Nanobody variants against a TRM112-like protein

A proline in a target loop sits at the middle of the site, with hydrophobic nanobody side chains gathered around its ring. The target is the multifunctional methyltransferase subunit TRM112-like protein from Oomycota. Every structure and outcome here is computed, and none is measured.

Target sequence: MRLLTHNMLVCNVKACADTAGRDVGVRPLNFPLRIVPEEMDGVVVLETQFSKSFMLHIMNSIDYQALAFTTKELNHPEVPVLPEQIPTDLSEQDELLRTIHRVIFDTNIVEGELVCNNCGRSYPVTNAVPNMLLEEDEL

Starting nanobody: EVQLVESGGGLVQPGGSLTLSCAASGFYFITDGMAWYRQAPGKKRELVAYIDTFGRPQYMKSVKGRFTISRDNAKNSVYLQMNSLRAEDTAVYYCAAVNRYRQLRYWGQGTLVTVSS

The two are predicted to dock like this:
């Protein structure tokens, strides 16, 4: 699972979602999910082709502050730590865009679990695939 | 200017122990994380262990519980205690400095570890 995909995942357990907060402009308590790699090699960095124009487009779709928090919490030697704040205009920020690309496209969670900080629900990651399926009693 | 010098490699029997050392100079050691990498003949270099600036260790799965990474900021040194060694641990071991942006800044020359009966 790429960190781009992780940045889009929330805990959908009904009891969790009911307590996560719904106020506009307030980050919900069920996002982002905490990444708990099996070990250091549960995170794999694989270089991919950089495209500046695609990066400028995708930046509009990501939650950057959640991404920056995730990279700091991972504390992995091959995953860049992102600055807490970035310029609004990224069109001349080539090195920063390359760093974010390494985080969202090159960084993969292959073994471990995703844990909701609101309710503690664990979602296993096996062979780079998160199991986000809920049980009937979690709906 | 910048130097990372590994030492402590050698020939050891399976189940044996060895301590690798890495002495660092020419940069701000306390601002960098330190890693051990290894490369076996015909294989890609792999990350073995990492210790951050706060002393928090991480390991690859195959060495966790057998290897211990530590750092001494007063001596600008990082160590790898290797216990319960196996033939598959045979490799050249490299020390590396990793800056706060998780970029590999510097490499040592390597020290050979051979695990053979």

Numbering is sequential along each chain and follows no antibody scheme. The proline is target Pro77, met by binder Leu47, Tyr50, Val98 and Arg102. Nearby, binder Asp52 and Tyr37 hydrogen-bond to target Asn75 and Glu78 respectively, while framework lysines pair with target Glu38 and Glu39. Each candidate is compared with the parent sequence, the best design so far.

1. The candidate has tyrosine in place of Arg56, alanine in place of Tyr59 and glutamate in place of Arg102. Predicted binding falls sharply, and the parent sequence stays. In CDR3, binder Arg102 normally hydrogen-bonds to target Asn75 and His76 and lies along Pro77 and Val79 to Val81. Charge reversal plausibly disturbs this, but no reliable pose emerges and the CDR2 swaps may share the blame.

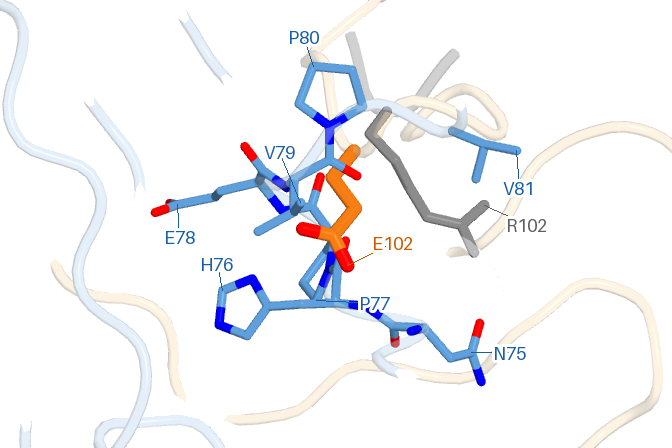
Glutamate in place of binder Arg102, overlaid on the parent pose by target Asn75 to Val81, with the old side chain gray, the new orange and target residues blue. Only one of the repeated predictions is pictured each time, with dashes for its possible hydrogen bonds; some don't hold up in repeat predictions, and the text doesn't count them.

2. Arginine goes in place of Tyr50, glutamate in place of Arg56 and lysine in place of Arg100. This candidate is predicted to associate less readily than the parent sequence and is dropped. Its placement is uncertain. Binder Arg56 and Arg100 only graze the target, so losing the Tyr50 ring against target Pro77 is a reasonable suspect.

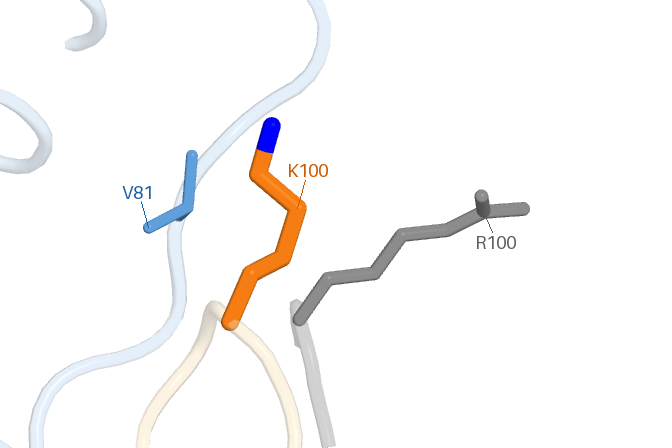
Lysine in place of Arg100, overlaid on the parent pose near target Val81.

3. The swaps are lysine in place of Gln58, leucine in place of Arg102 and asparagine in place of Gln103. Per the model, they probably impair recognition severely, and the candidate is set aside without a dependable pose. Binder Gln58 and Arg102 both hydrogen-bond to target Asn75 in the parent, so lost polar contacts may contribute.

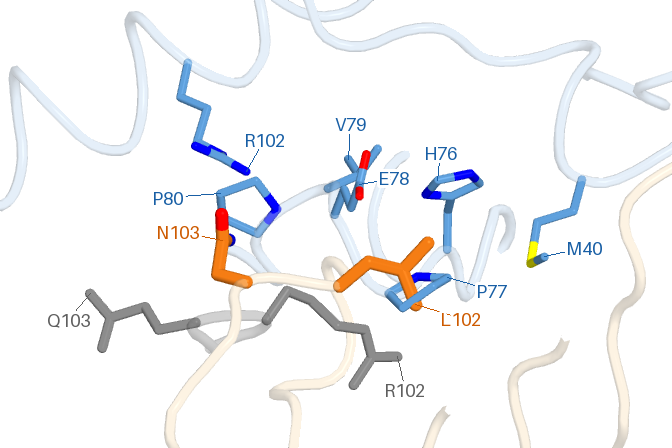
Leucine in place of binder Arg102 and asparagine in place of Gln103, overlaid on the parent pose near target His76 to Pro80.

4. With phenylalanine in place of Tyr101, the candidate is expected to bind far worse, and the parent sequence stands. This CDR3 tyrosine only brushes target Pro80, yet the variant cannot be placed with confidence. The contacts do not explain so large a loss.

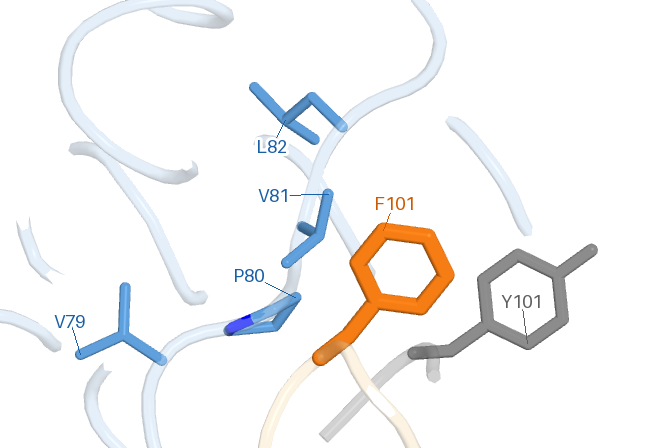
Phenylalanine in place of Tyr101, overlaid on the parent pose beside target Val79 to Leu82.

5. For threonine in place of Tyr28, the computed change in binding is an increase, and the swap is carried forward. Neither residue at this CDR1 position holds a steady contact with the target. Binder Arg102 gains packing against target Asn75, so the benefit may be indirect.

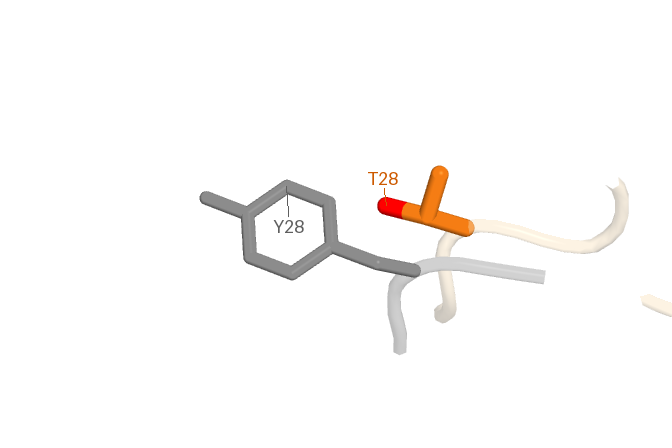
Threonine in place of Tyr28, with no target residue near enough to draw.

6. Phenylalanine goes in place of Tyr50 and leucine in place of Tyr101. The modelled candidate associates more readily and becomes the parent sequence. In CDR2, Phe50 keeps target Pro77 and adds Met40, both suitable partners for a nonpolar ring. Leu101 touches the target only lightly, and binder Arg102 loses packing against target Asn75 and Val81. Neither swap can be credited alone.

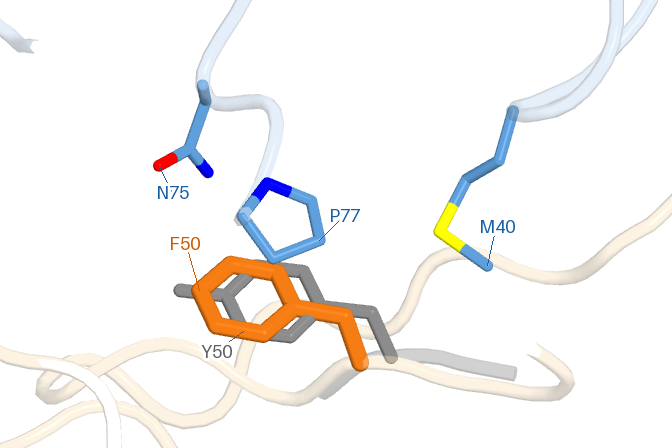
Phenylalanine in place of Tyr50, with target Met40, Asn75 and Pro77.

7. This candidate carries histidine in place of Asp52 and valine in place of both Tyr59 and Arg100. The model suggests greatly impaired recognition, so none is kept. In the parent, Asp52 hydrogen-bonds to target Asn75, while Tyr59 and Arg100 pair backbone to backbone with target Met40 and Val81 respectively. Any of these links could suffer, but no trustworthy pose shows which.

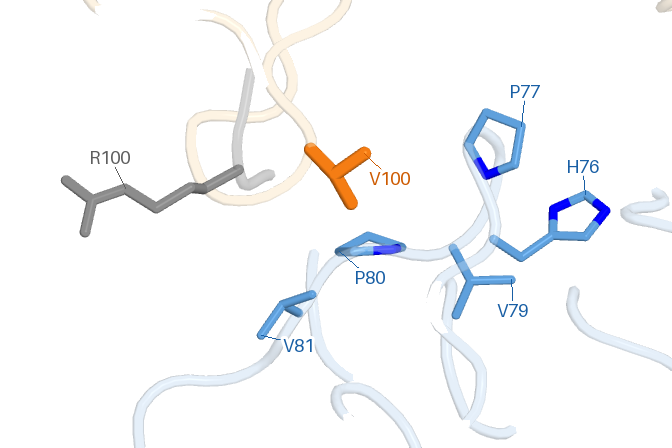
Valine in place of Arg100, with target His76, Pro77 and Val79 to Val81.

8. With methionine in place of Tyr59, the candidate is predicted to bind worse and is dropped. The backbone hydrogen bond from this CDR2 position to target Met40 survives, as it needs no particular side chain. The contacts leave the decline unexplained.

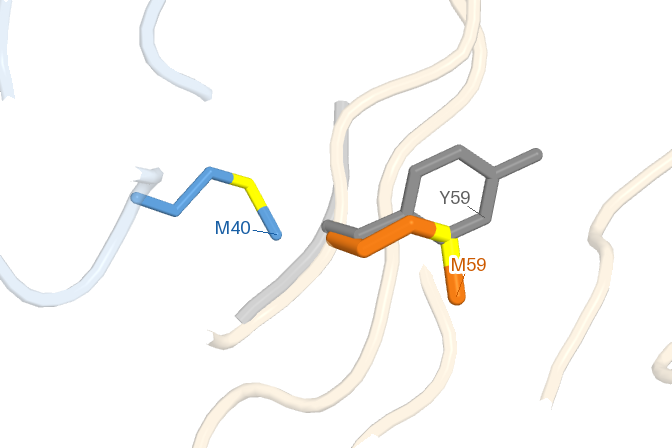
Methionine in place of Tyr59, beside target Met40.

9. For glycine in place of Phe54 and glutamate in place of Arg102, predicted binding shows a large decrease, and the parent sequence stays. No convincing pose results. Binder Phe54 has no lasting target contact, whereas Arg102 lies against the target loop that includes Glu78. Repulsion between glutamates is plausible, although glycine may also loosen CDR2.

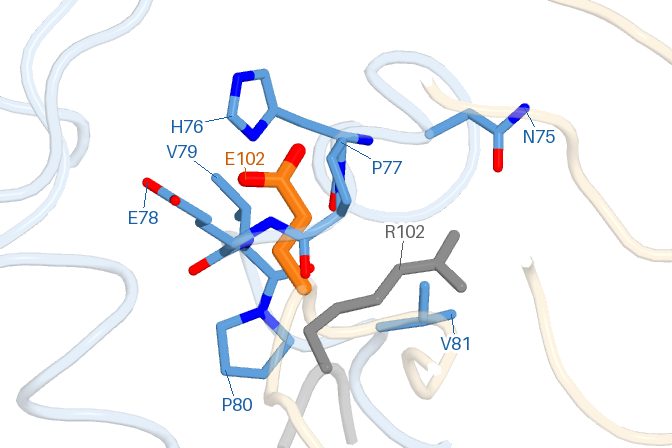
Glutamate in place of binder Arg102, overlaid on the parent pose along target Asn75 to Val81.

10. Isoleucine in place of Leu101 gives a candidate expected to associate about as readily as the parent sequence, which is retained. Leucine skims target Pro80, Val81 and Thr99, and isoleucine skims just Pro80 and Val81. Such loose contact probably does little to distinguish the isomers.

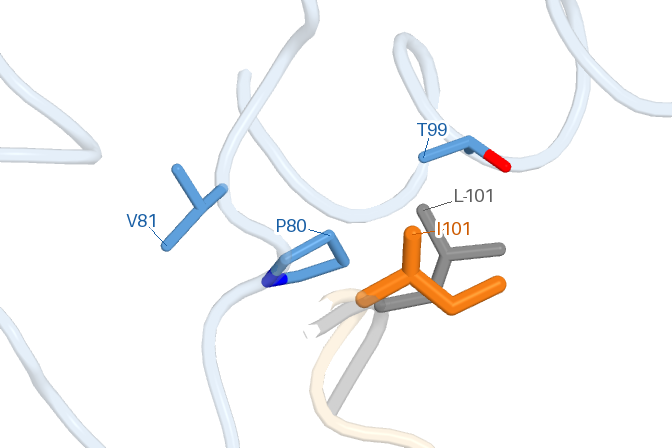
Isoleucine in place of Leu101, with target Pro80, Val81 and Thr99.

11. Per the model, valine in place of Phe50 probably impairs recognition severely, so phenylalanine stays. The parent's ring rests against both target Met40 and Pro77, while the variant has no well-defined pose. Valine is also hydrophobic but is presumably too short to span them.

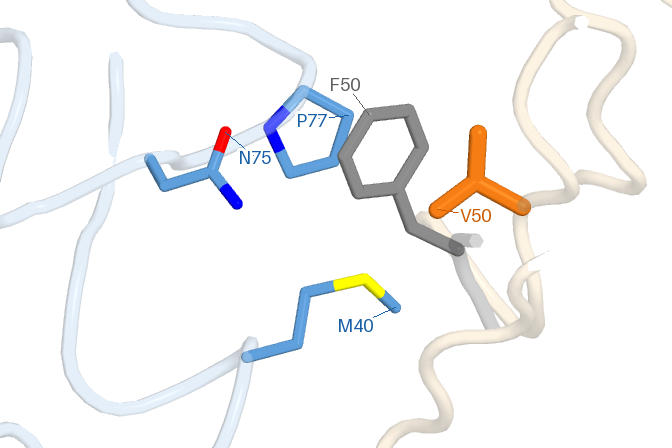
Valine in place of Phe50, with target Met40, Asn75 and Pro77.

12. With asparagine in place of Gln103, the candidate is predicted to bind better and becomes the parent sequence. Glutamine has no steady partner, but the shorter amide settles against target Pro80. Binder Arg100 also gains hydrogen bonds to the backbone of target Thr71 and His76 and packs against His76, suggesting that CDR3 seats more closely. The loss in candidate 3 therefore probably comes from its other swaps.

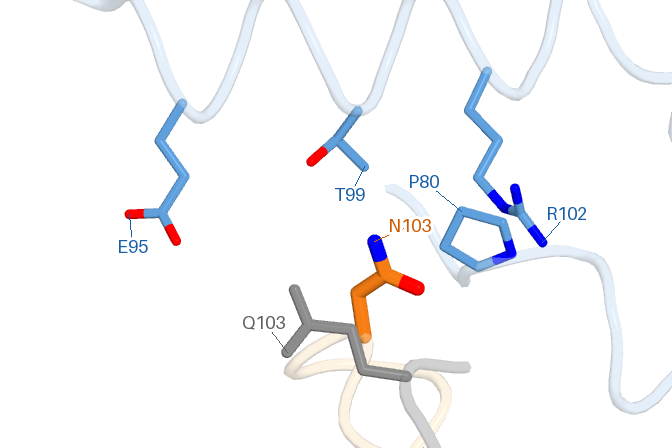
Asparagine in place of Gln103, with target Pro80, Glu95, Thr99 and Arg102.

13. For serine in place of Asp52, computed binding decreases, and the swap is discarded. Aspartate in CDR2 hydrogen-bonds to target Asn75, whereas serine holds no contact, probably for lack of reach. New packing of binder Arg100 against target Pro77 apparently does not compensate.

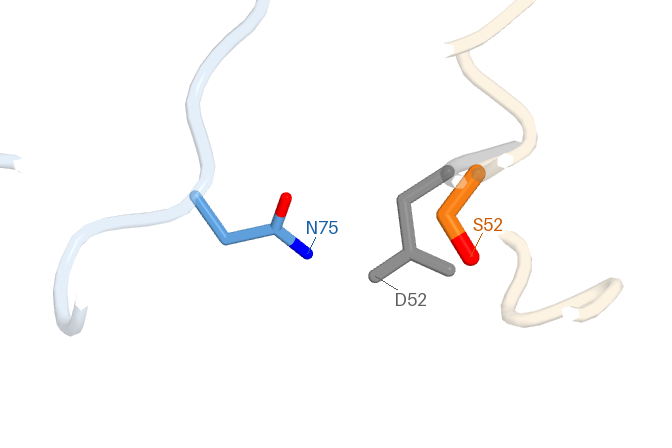
Serine in place of Asp52, beside target Asn75.

14. Tyrosine in place of Asp52 yields a candidate predicted to associate far less readily, so aspartate remains. Tyrosine hydrogen-bonds to and packs against target Asn75, and binder Arg100 gains contacts too. However, binder Phe50 loses target Met40, Gln58 loses its bond to the Asn75 backbone, and Val98 loses Pro77. The bulky ring seems to make its own contacts at its neighbours' expense.

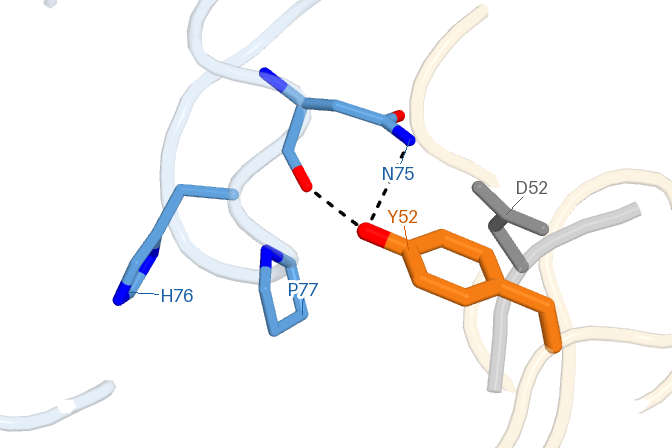
Tyrosine in place of Asp52, with target Asn75, His76 and Pro77.

15. The swaps are phenylalanine in place of Asp32, tyrosine in place of Phe50 and glutamate in place of Tyr59. According to the model they probably enhance recognition, and all are carried forward. Tyr50 keeps target Met40 and Pro77 and adds Asn75. Phe32 in CDR1 has no steady contact, like the aspartate before it. Glu59 gives up the backbone bond to target Met40, and binder Arg105 loses a salt bridge to target Glu78. The gain cannot be assigned to any one swap.

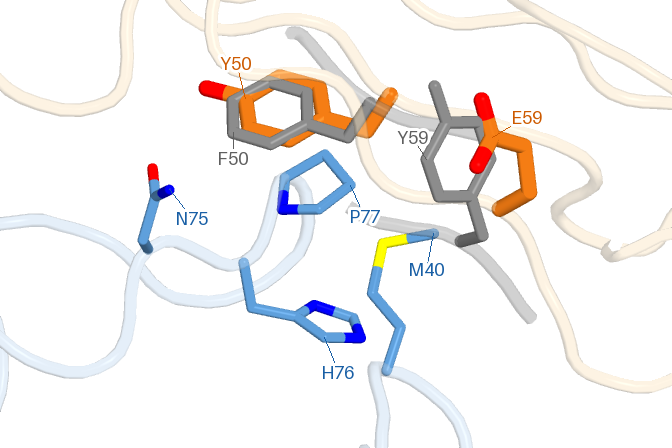
Tyrosine in place of Phe50 and glutamate in place of Tyr59, with target Met40 and Asn75 to Pro77.

16. With threonine in place of Arg100 and isoleucine in place of Leu101, the candidate is expected to bind worse and is dropped. Threonine keeps the backbone pairing with target Val81 and touches Pro77, but lacks arginine's hydrogen bonds to the backbone of target Thr71, His76 and Val79. Isoleucine preserves packing against Val81 and is neutral in candidate 10, which points to the missing arginine.

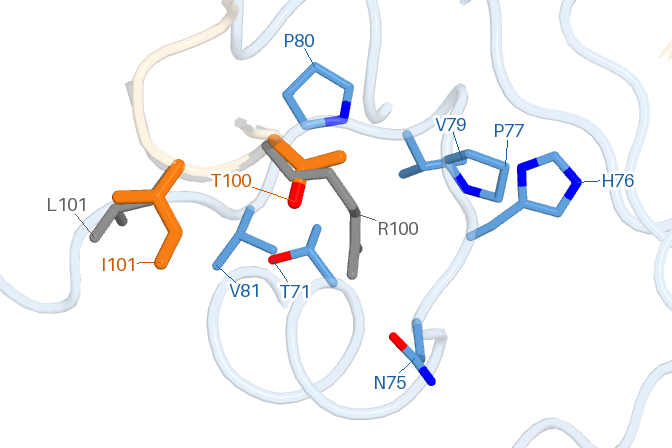
Threonine in place of Arg100 and isoleucine in place of Leu101, with target Thr71, His76, Pro77, Val79 and Val81.

17. For tyrosine in place of Glu59 and aspartate in place of Asn103, predicted binding is essentially unchanged, and the parent sequence stays. Tyr59 restores the backbone bond to target Met40. Asp103 forms a salt bridge with the target's Arg102, which no longer sits close to the like charge of binder Arg105. Lost packing, of binder Tyr50 against target Asn75 and binder Lys61 against target Asp41, may offset these gains.

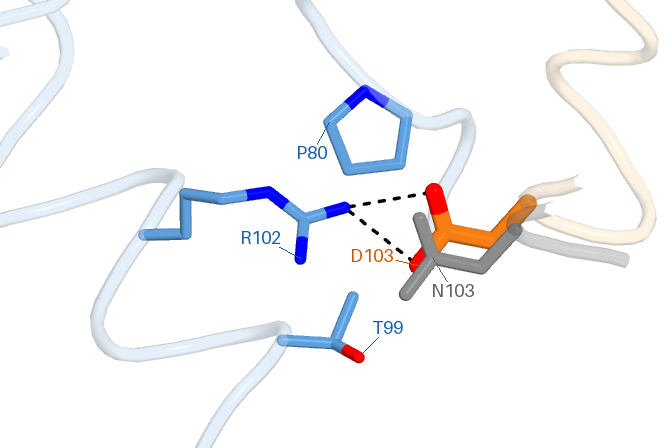
Aspartate in place of Asn103, with target Pro80, Thr99 and Arg102.

18. The candidate combines tyrosine in place of Glu59 with aspartate in place of both Asn103 and Arg105. It is modelled to associate about as readily as the parent sequence, which is kept. The bond to target Met40 and the salt bridge to target Arg102 appear again, and Asp103 rests against target Pro80. Removing binder Arg105 relieves a like-charge approach but forfeits a hydrogen bond to the target Pro77 backbone, and binder Lys61 loses packing against target Asp41. The effects seem to cancel.

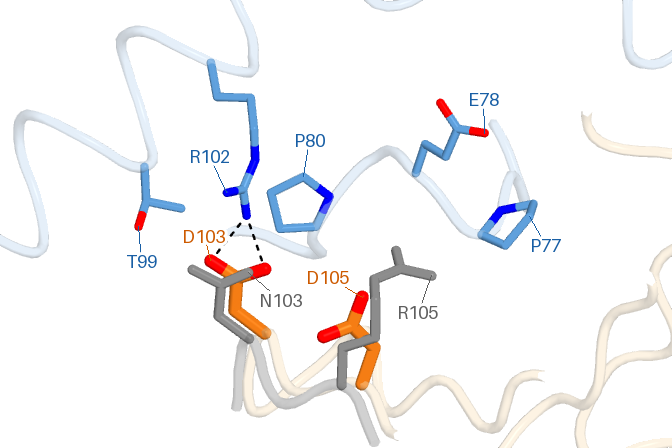
Aspartate in place of both Asn103 and Arg105, with target Pro77, Glu78, Pro80, Thr99 and Arg102.

The best design overall is candidate 15, predicted to bind far better than the start and with a confidently modelled interface. It differs from the start by Thr28, Phe32, Glu59, Leu101 and Asn103.

Final nanobody: EVQLVESGGGLVQPGGSLTLSCAASGFTFITFGMAWYRQAPGKKRELVAYIDTFGRPQEMKSVKGRFTISRDNAKNSVYLQMNSLRAEDTAVYYCAAVNRLRNLRYWGQGTLVTVSS

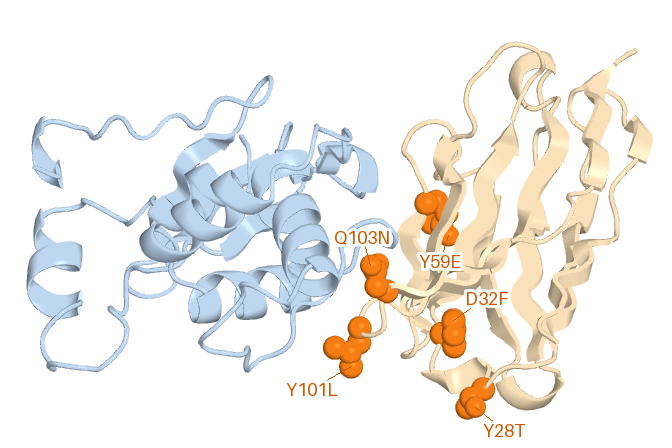
The final complex, with the target pale blue, the binder pale orange and side chains that differ from the start as orange spheres.

The predictions favor a binder that covers target Met40 and Pro77 with hydrophobic side chains. Binder position 50 suits an aromatic ring, either phenylalanine or tyrosine, supported by Leu47, Met60 and Val98. Around this patch, binder Asp52 and Gln58 hydrogen-bond to target Asn75, and Tyr37 to target Glu78, while framework Lys61 and Lys64 complement the acidic target Glu38 and Glu39.

In CDR3, they favor arginine at 100, long enough to reach the target's backbone, along with leucine or isoleucine at 101 and a short polar residue at 103. Binder Arg102 is safest retained. Every candidate replacing it fares far worse, although each carries other swaps and it is not among the final design's contacts.

The swaps to avoid are valine at 50, serine or a bulky ring at 52 and probably a short side chain at 100, as well as methionine at 59 and phenylalanine at 101, whose costs are unexplained. Candidates that add a salt bridge to target Arg102 show no net predicted gain, so a new contact needs to be weighed against those lost around it.